# Designing a minibinder against a Leptospira HicB-like antitoxin

The target is a Leptospira protein containing a HicB-like antitoxin domain, and the sequence may cover just one domain.

Target: MISYPAILTEDKNEGGYTVEFPDLPGCITEGDTLEEALAFAKDALLLYLESIDSRKIKIPRPSERKGKNVFQIRPERKSGLRFS

Starting binder, 67 residues: EWEEIRDGDRAEIYYDEETGLYFVELETEDGIVRFIAFDEDGNLAAAASASASSRRRAMSAILDLLR

Predicted starting complex, target first:
Amino acid sequence: MISYPAILTEDKNEGGYTVEFPDLPGCITEGDTLEEALAFAKDALLLYLESIDSRKIKIPRPSERKGKNVFQIRPERKSGLRFS
Amino acid sequence: EWEEIRDGDRAEIYYDEETGLYFVELETEDGIVRFIAFDEDGNLAAAASASASSRRRAMSAILDLLR
Repeated sequence: MISYPAILTEDKNEGGYTVEFPDLPGCITEGDTLEEALAFAKDALLLYLESIDSRKIKIPRPSERKGKNVFQIRPERKSGLRFS
Repeated sequence: EWEEIRDGDRAEIYYDEETGLYFVELETEDGIVRFIAFDEDGNLAAAASASASSRRRAMSAILDLLR
């Protein structure tokens, strides 16, 4: 599976982390810890990609991004619900 | 288009007037919440996953992104 760069931002006021994907507008997640936010990012990425694929929309290609707050995320389905 | 929900999971569909989008929220028994937002034509506007404890913050972030 291919990976997408994700940008992680810490909310210093309320705590927690927001993860968003620059190549996938509207694909976003929140987590209370870094590890949790990254895990939810994998699930949100899969949800997003499946949603646009089921509607025959072209899947955006991953861009190249570097940075301390940039993570490479591969889609990963968790057991449970999905949309199709 | 709708997959079957596991026993104990919850689902809700609603319309948000400010964005003009339909939201589907799904919560598992394990406390994972998934959001999908789409317009009246069915175009995907947002997709997110979060813990149930951060649900409100995640929804606020989605709405801010879409406005």

The target's site includes a strand running from Cys27 to Gly31, a helix bearing Phe40, Asp43, Leu47 and Tyr48, and nearby loops. All structures and outcomes here come from computation, with no laboratory measurement behind them. Every substitution is in the binder.

## Ala46 to His, Ile62 to Leu

Strand residue Ala46 rests against target Gly26, while helical Ile62 grazes target Ile28.

Q: Is this variant predicted to bind worse than the running best, our starting design?

A: Yes, far worse, with no reliable placement on the target. Histidine may crowd Gly26, though either substitution could be responsible.

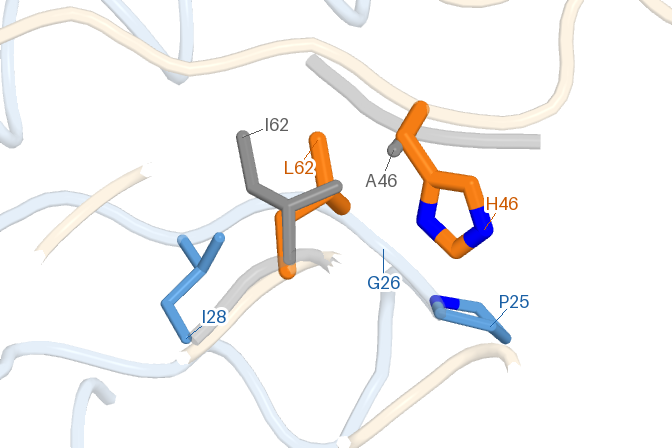
Ala46 to His and Ile62 to Leu near target Gly26 and Ile28, with old side chains gray, new ones orange and target residues blue. Throughout, dashed lines are the polar contacts of just the one model drawn; the text goes by what most predictions agree on, which may be fewer bonds.

## Ala50 to Val, Ala58 to Ile

Strand residue Ala50 brushes target Glu30 and Phe40; helical Ala58 just reaches that glutamate.

Q: Would you expect an improvement on the running best?

A: Yes, an improvement is predicted, and both substitutions stay. Val50 meets target Thr29, Ile58 covers target Ile28 and Thr29, and binder Ile62 settles against Ile28. The branched side chains probably fill space the alanines leave empty.

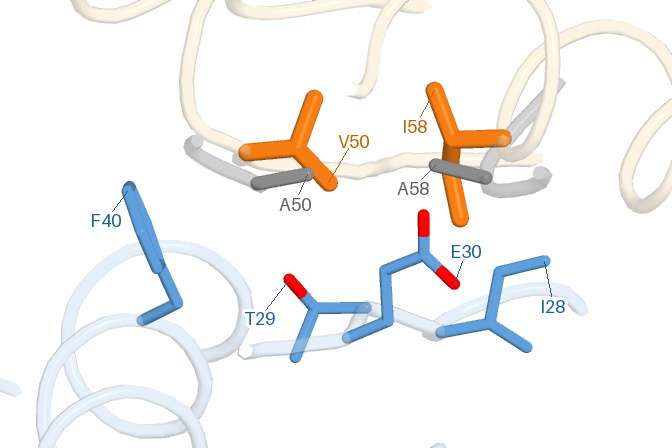
Ala50 to Val and Ala58 to Ile beside target Ile28, Thr29 and Glu30.

## Arg34 to Trp, Ile36 to Phe

Both strand residues touch target Leu47. Arg34 also forms a salt bridge with target Asp43, lies against Arg77 and hydrogen-bonds to the Lys78 backbone.

Q: True or false: this variant would outperform the running best.

A: False, it is predicted to underperform badly, and no dependable complex emerges. Lost charge pairing, aromatic bulk or both could explain it.

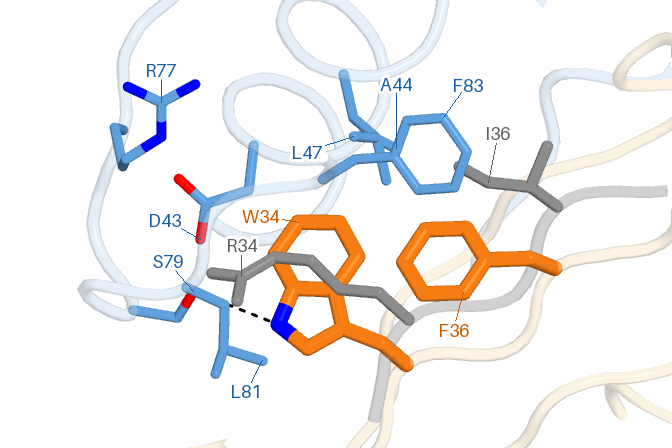
Arg34 to Trp and Ile36 to Phe near target Asp43, Leu47 and Arg77.

## Ala46 to Gly

Ala46 lies against target Gly26.

Q: Does the modelled binder bind better with glycine here?

A: No, worse. Gly46 only skims target Pro25, Gly26 and Tyr48. Alanine's methyl group likely supplies a snug fit and steadies the strand.

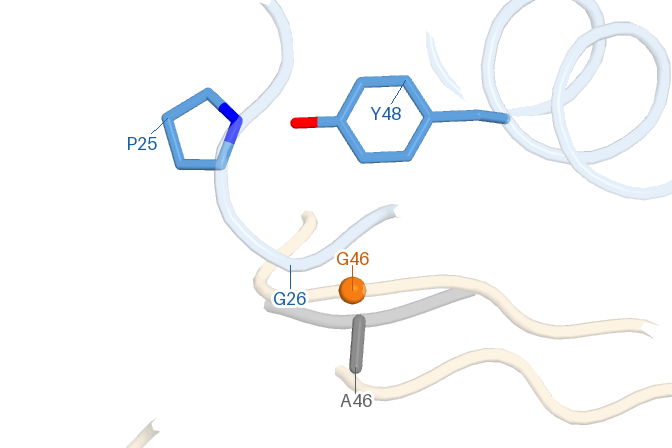
Ala46 to Gly beside target Pro25, Gly26 and Tyr48.

## Ser51 to Glu, Ala61 to Pro

The binder's strand residue Ser51 touches target Phe40, and helical Ala61 grazes target Ile28.

Q: Is this pair a predicted upgrade?

A: No, a downgrade, although binder Ser54 gains a hydrogen bond to target Glu30. Glu51 keeps Phe40 but brings negative charge near target Asp32 and Glu36. Pro61 still grazes Ile28 and may distort its own helix.

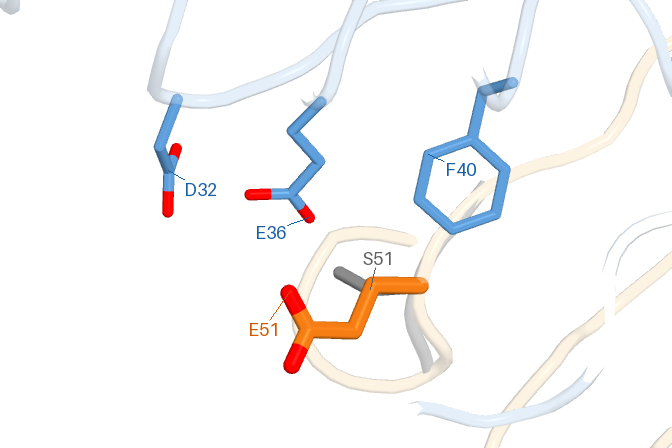
Ser51 to Glu near target Asp32, Glu36 and Phe40.

## Phe38 to Ala, Ala46 to His

Strand residue Phe38 has no lasting target contact; Ala46 abuts target Gly26.

Q: Is predicted binding better, or not?

A: Not. It is much worse, and the binder's position is uncertain. Histidine at 46 again suggests crowding, but removing Phe38 could also weaken the binder's fold.

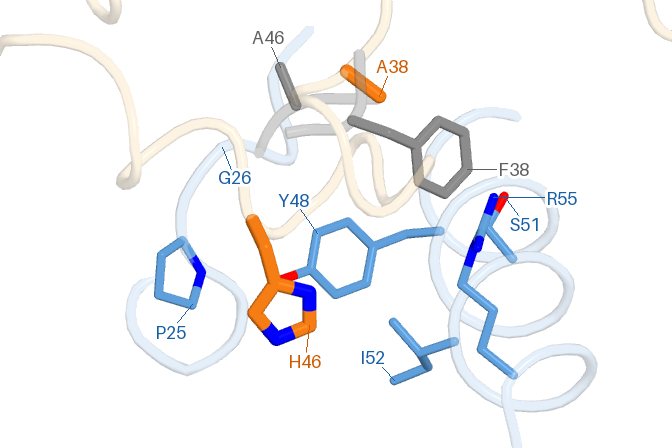
Phe38 to Ala and Ala46 to His, overlaid on the earlier design's pose near target Gly26 and Tyr48.

## Ile58 to Val

Helical Ile58 covers target Ile28 and Thr29.

Q: Is the valine variant expected to bind worse than the running best?

A: Yes, worse. Val58 touches target Glu30 instead. Binder Ala48 also loses target Ile28, and binder Asp30 its hydrogen bond to target Gly80. Isoleucine's extra carbon apparently supplies useful reach.

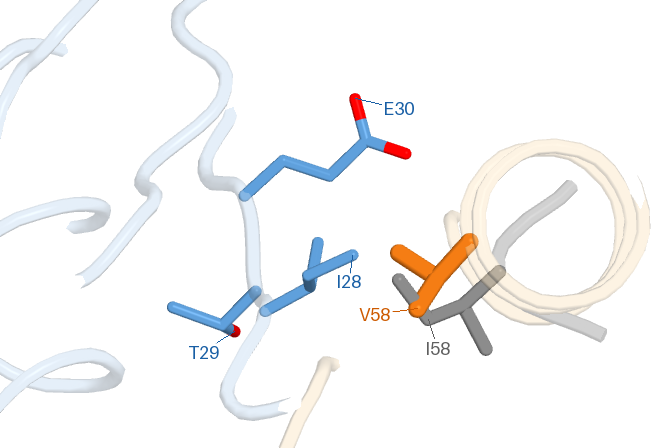
Ile58 to Val beside target Ile28, Thr29 and Glu30.

## Arg34 to Glu, Ala46 to Leu

Arg34 pairs with target Asp43 despite nearby target Arg77, and Ala46 meets target Gly26.

Q: Could you tell me whether an improvement is predicted?

A: No, a large step backward, without a trustworthy binding arrangement. Glutamate could repel Asp43, and leucine may overfill the space beside Gly26; we cannot separate the two.

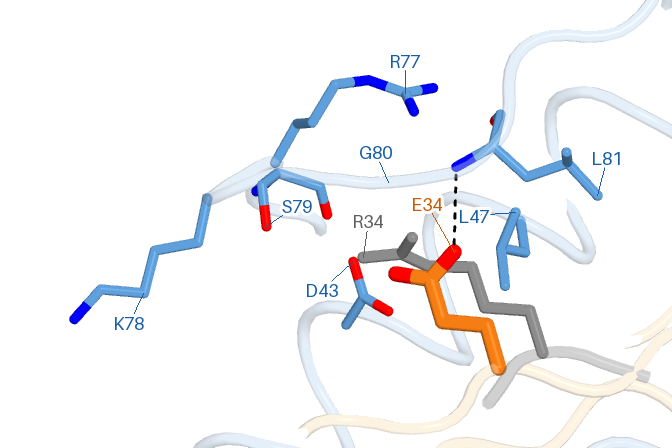
Arg34 to Glu near target Asp43, Arg77 and Lys78.

## Ile32 to Pro, Ala47 to Ile

Strand residue Ile32 contacts target Phe40 and Lys78 through Gly80. Ala47 makes backbone hydrogen bonds with target Gly26 and Ile28, and touches target Leu47 and Tyr48.

Q: True or false: this variant would beat the running best.

A: False, it falls far behind in the prediction, with no credible docked structure. Proline lacks a backbone NH and may disrupt its strand, while isoleucine may be too bulky at 47.

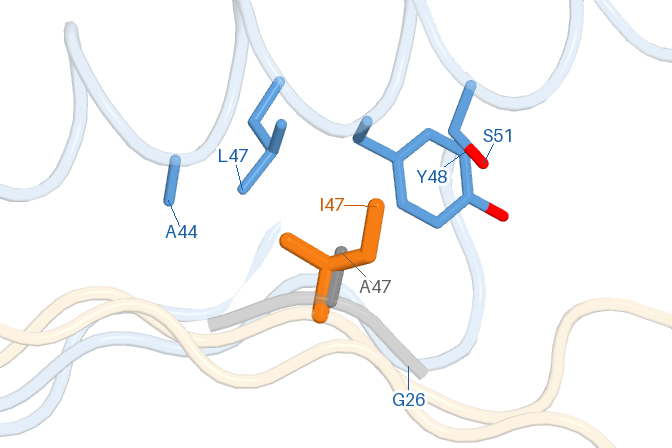
Ala47 to Ile near target Gly26, Leu47 and Tyr48.

## Ala61 to Arg

Helical Ala61 makes only glancing contact with target Ile28.

Q: Is the binder expected to bind better with arginine?

A: Yes, better, and this becomes the running best. Arg61 lies along target Thr18 and Ile28 and forms a salt bridge with Glu30, though binder Ile32 loses target Ser79. A long, positively tipped side chain seems suited to nonpolar surface bordering an acid.

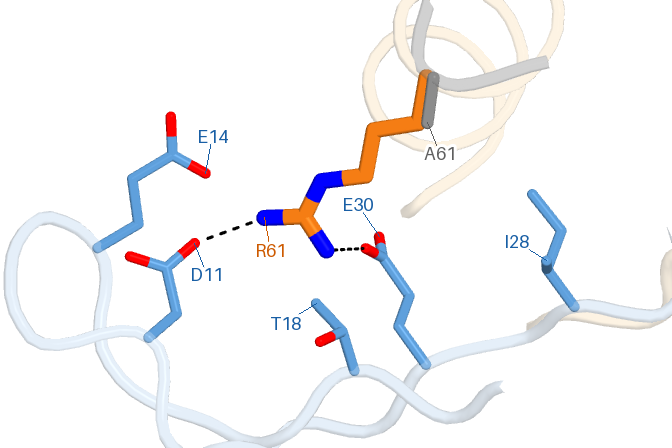
Ala61 to Arg beside target Thr18, Ile28 and Glu30.

## Glu3 to Pro, Ser54 to Arg

Both are binder loop residues. Glu3 has no persistent target contact, and Ser54 touches target Glu30.

Q: Is this a predicted upgrade?

A: Yes, an upgrade, and both carry forward. Pro3 meets target Leu47. Arg54 forms salt bridges with target Glu30 and Asp32 and hydrogen-bonds to the Gly15 backbone. Binder Ile32, Arg61 and Leu65 also gain contacts. Charge matching and added packing may share the credit.

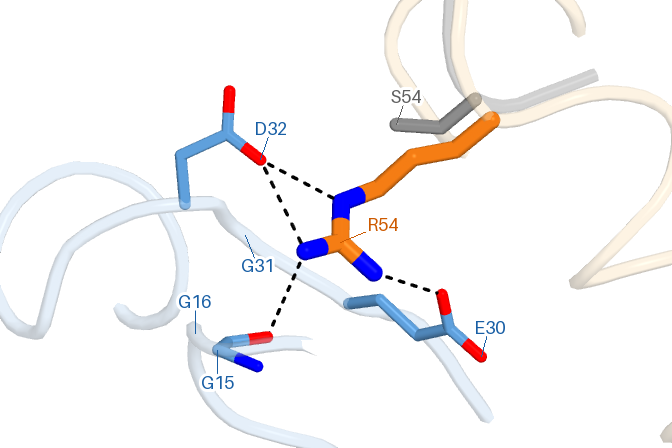
Ser54 to Arg near target Gly15, Glu30 and Asp32.

## Leu44 to Ile, Ala47 to Val

Loop residue Leu44 touches target Tyr48 and Ser51. Ala47 pairs with the target's backbone beside its Leu47 and Tyr48.

Q: Is computed binding better, or not?

A: Not better; about unchanged, so the running best stands. Ile44 shifts to target Ser51, Ile52 and Arg55, while Val47 keeps alanine's contacts. Binder Pro3 and Arg61 lose some packing, so gains and losses may cancel.

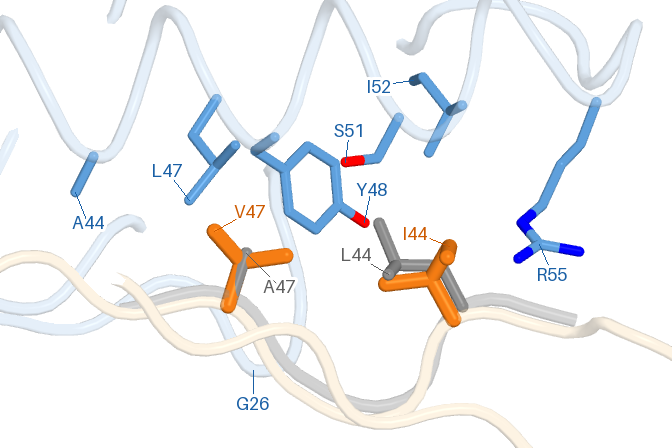
Leu44 to Ile and Ala47 to Val near target Tyr48, Ser51 and Ile52.

## Glu4 to Tyr, Ser51 to Met

Loop residue Glu4 makes no consistent target contact; binder Ser51 touches target Phe40.

Q: Is this variant predicted to be worse than the running best?

A: Yes, worse. Tyr4 touches target Glu50 and Ser51, hydrogen-bonding to their backbone, and Met51 retains Phe40. However, binder Pro3 loses target Leu47 and binder Asp30 loses target Gly80, perhaps outweighing the gains.

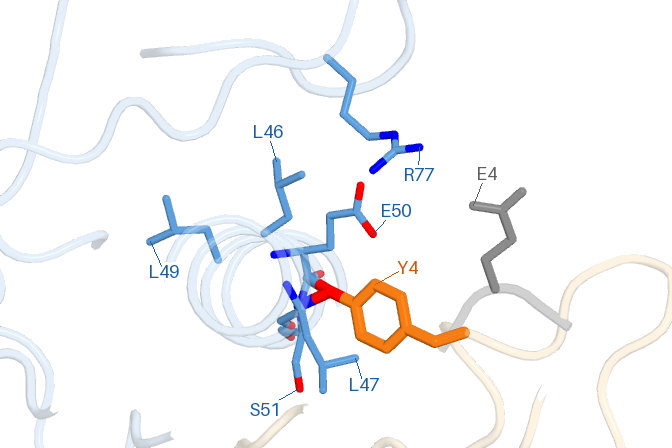
Glu4 to Tyr near target Glu50 and Ser51.

## Ala45 to Arg, Ser60 to Asp

Strand residue Ala45 skims target Pro25 and Gly26, while helical Ser60 has no stable target contact.

Q: Would you expect an improvement?

A: No, the predictions are roughly equal, and neither is kept. Both positions stay peripheral, which probably explains the tolerance, though binder Gly42 loses its hydrogen bond to target Arg55.

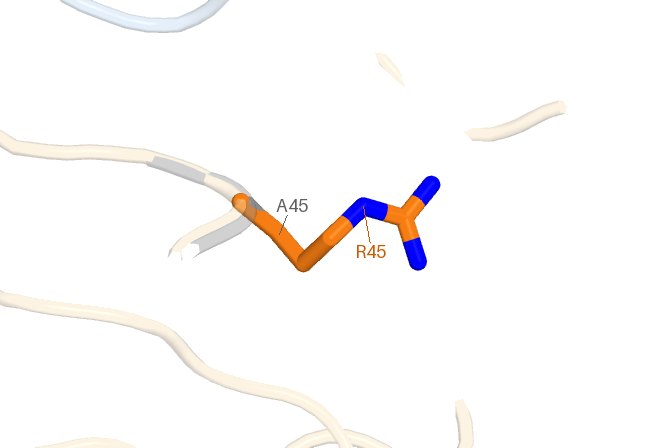
Ala45 to Arg, with no target residue close enough to draw.

## Gly42 to Glu, Val50 to Phe

Loop residue Gly42 hydrogen-bonds through its backbone to target Arg55, and Val50 rests on target Thr29.

Q: True or false: this variant would outperform the running best.

A: False, it is predicted to underperform. Glu42 adds a salt bridge to Arg55, but Phe50 only brushes target Thr29 and Phe40. Binder Arg54 and Arg57 gain contacts while Pro3 and Asp30 lose some. The ring may fit poorly, though its effect is not isolated.

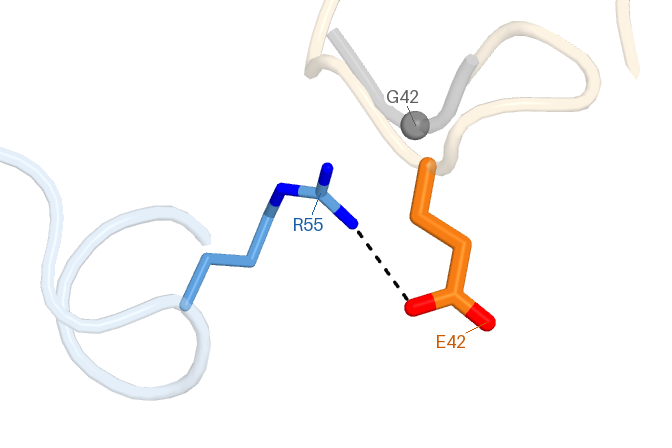
Gly42 to Glu beside target Arg55.

## Ala47 to Val

Ala47 bonds to the backbone of target Gly26 and Ile28 and touches target Leu47 and Tyr48.

Q: Does the modelled binder bind better with valine alone?

A: No, about the same, so alanine stays. Valine preserves those contacts, suggesting that backbone pairing matters more here than a little added bulk.

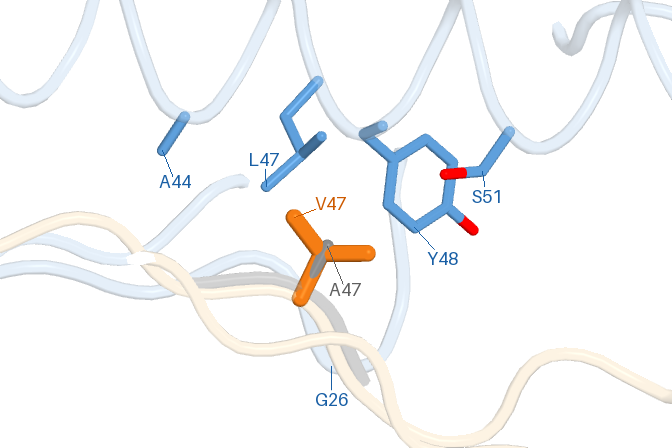
Ala47 to Val near target Gly26, Leu47 and Tyr48.

## What this target wants

The overall best carries Glu3 to Pro, Ala50 to Val, Ser54 to Arg, Ala58 to Ile and Ala61 to Arg. It is predicted to bind far better than the start, with a confidently modelled interface.

Final binder: EWPEIRDGDRAEIYYDEETGLYFVELETEDGIVRFIAFDEDGNLAAAASVSASRRRRIMSRILDLLR

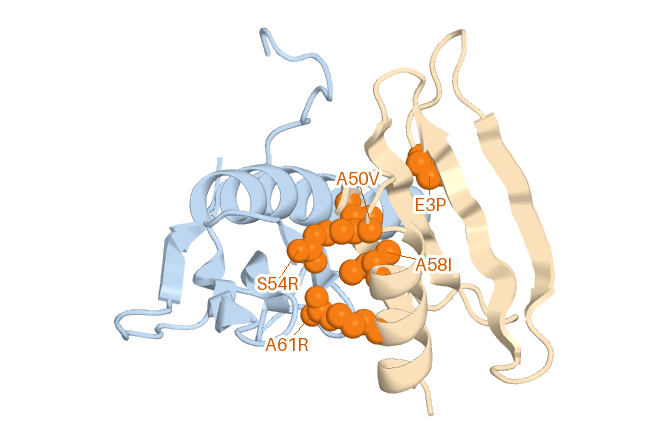
The final complex, with the target pale blue, the binder pale orange and changed side chains as orange spheres.

The predictions favor a binder strand paired with the target's backbone, with alanine at 46 and alanine or valine at 47. Beside target Ile28 and Thr29, they favor branched side chains: Ile58, along with Val50. They also favor positive charge facing target Glu30 and Asp32, most clearly Arg61, joined by Arg54 and Arg57. Binder Ile32, Arg34, Ile36 and Leu44 hold the target's helix, with Arg34 matching Asp43.

The predictions argue against glycine at 46 and valine at 58. Less certainly, because the substitutions come in pairs, they discourage bulk at 46, 50 or 51, negative charge at 51, replacing Arg34, and proline within a strand or helix.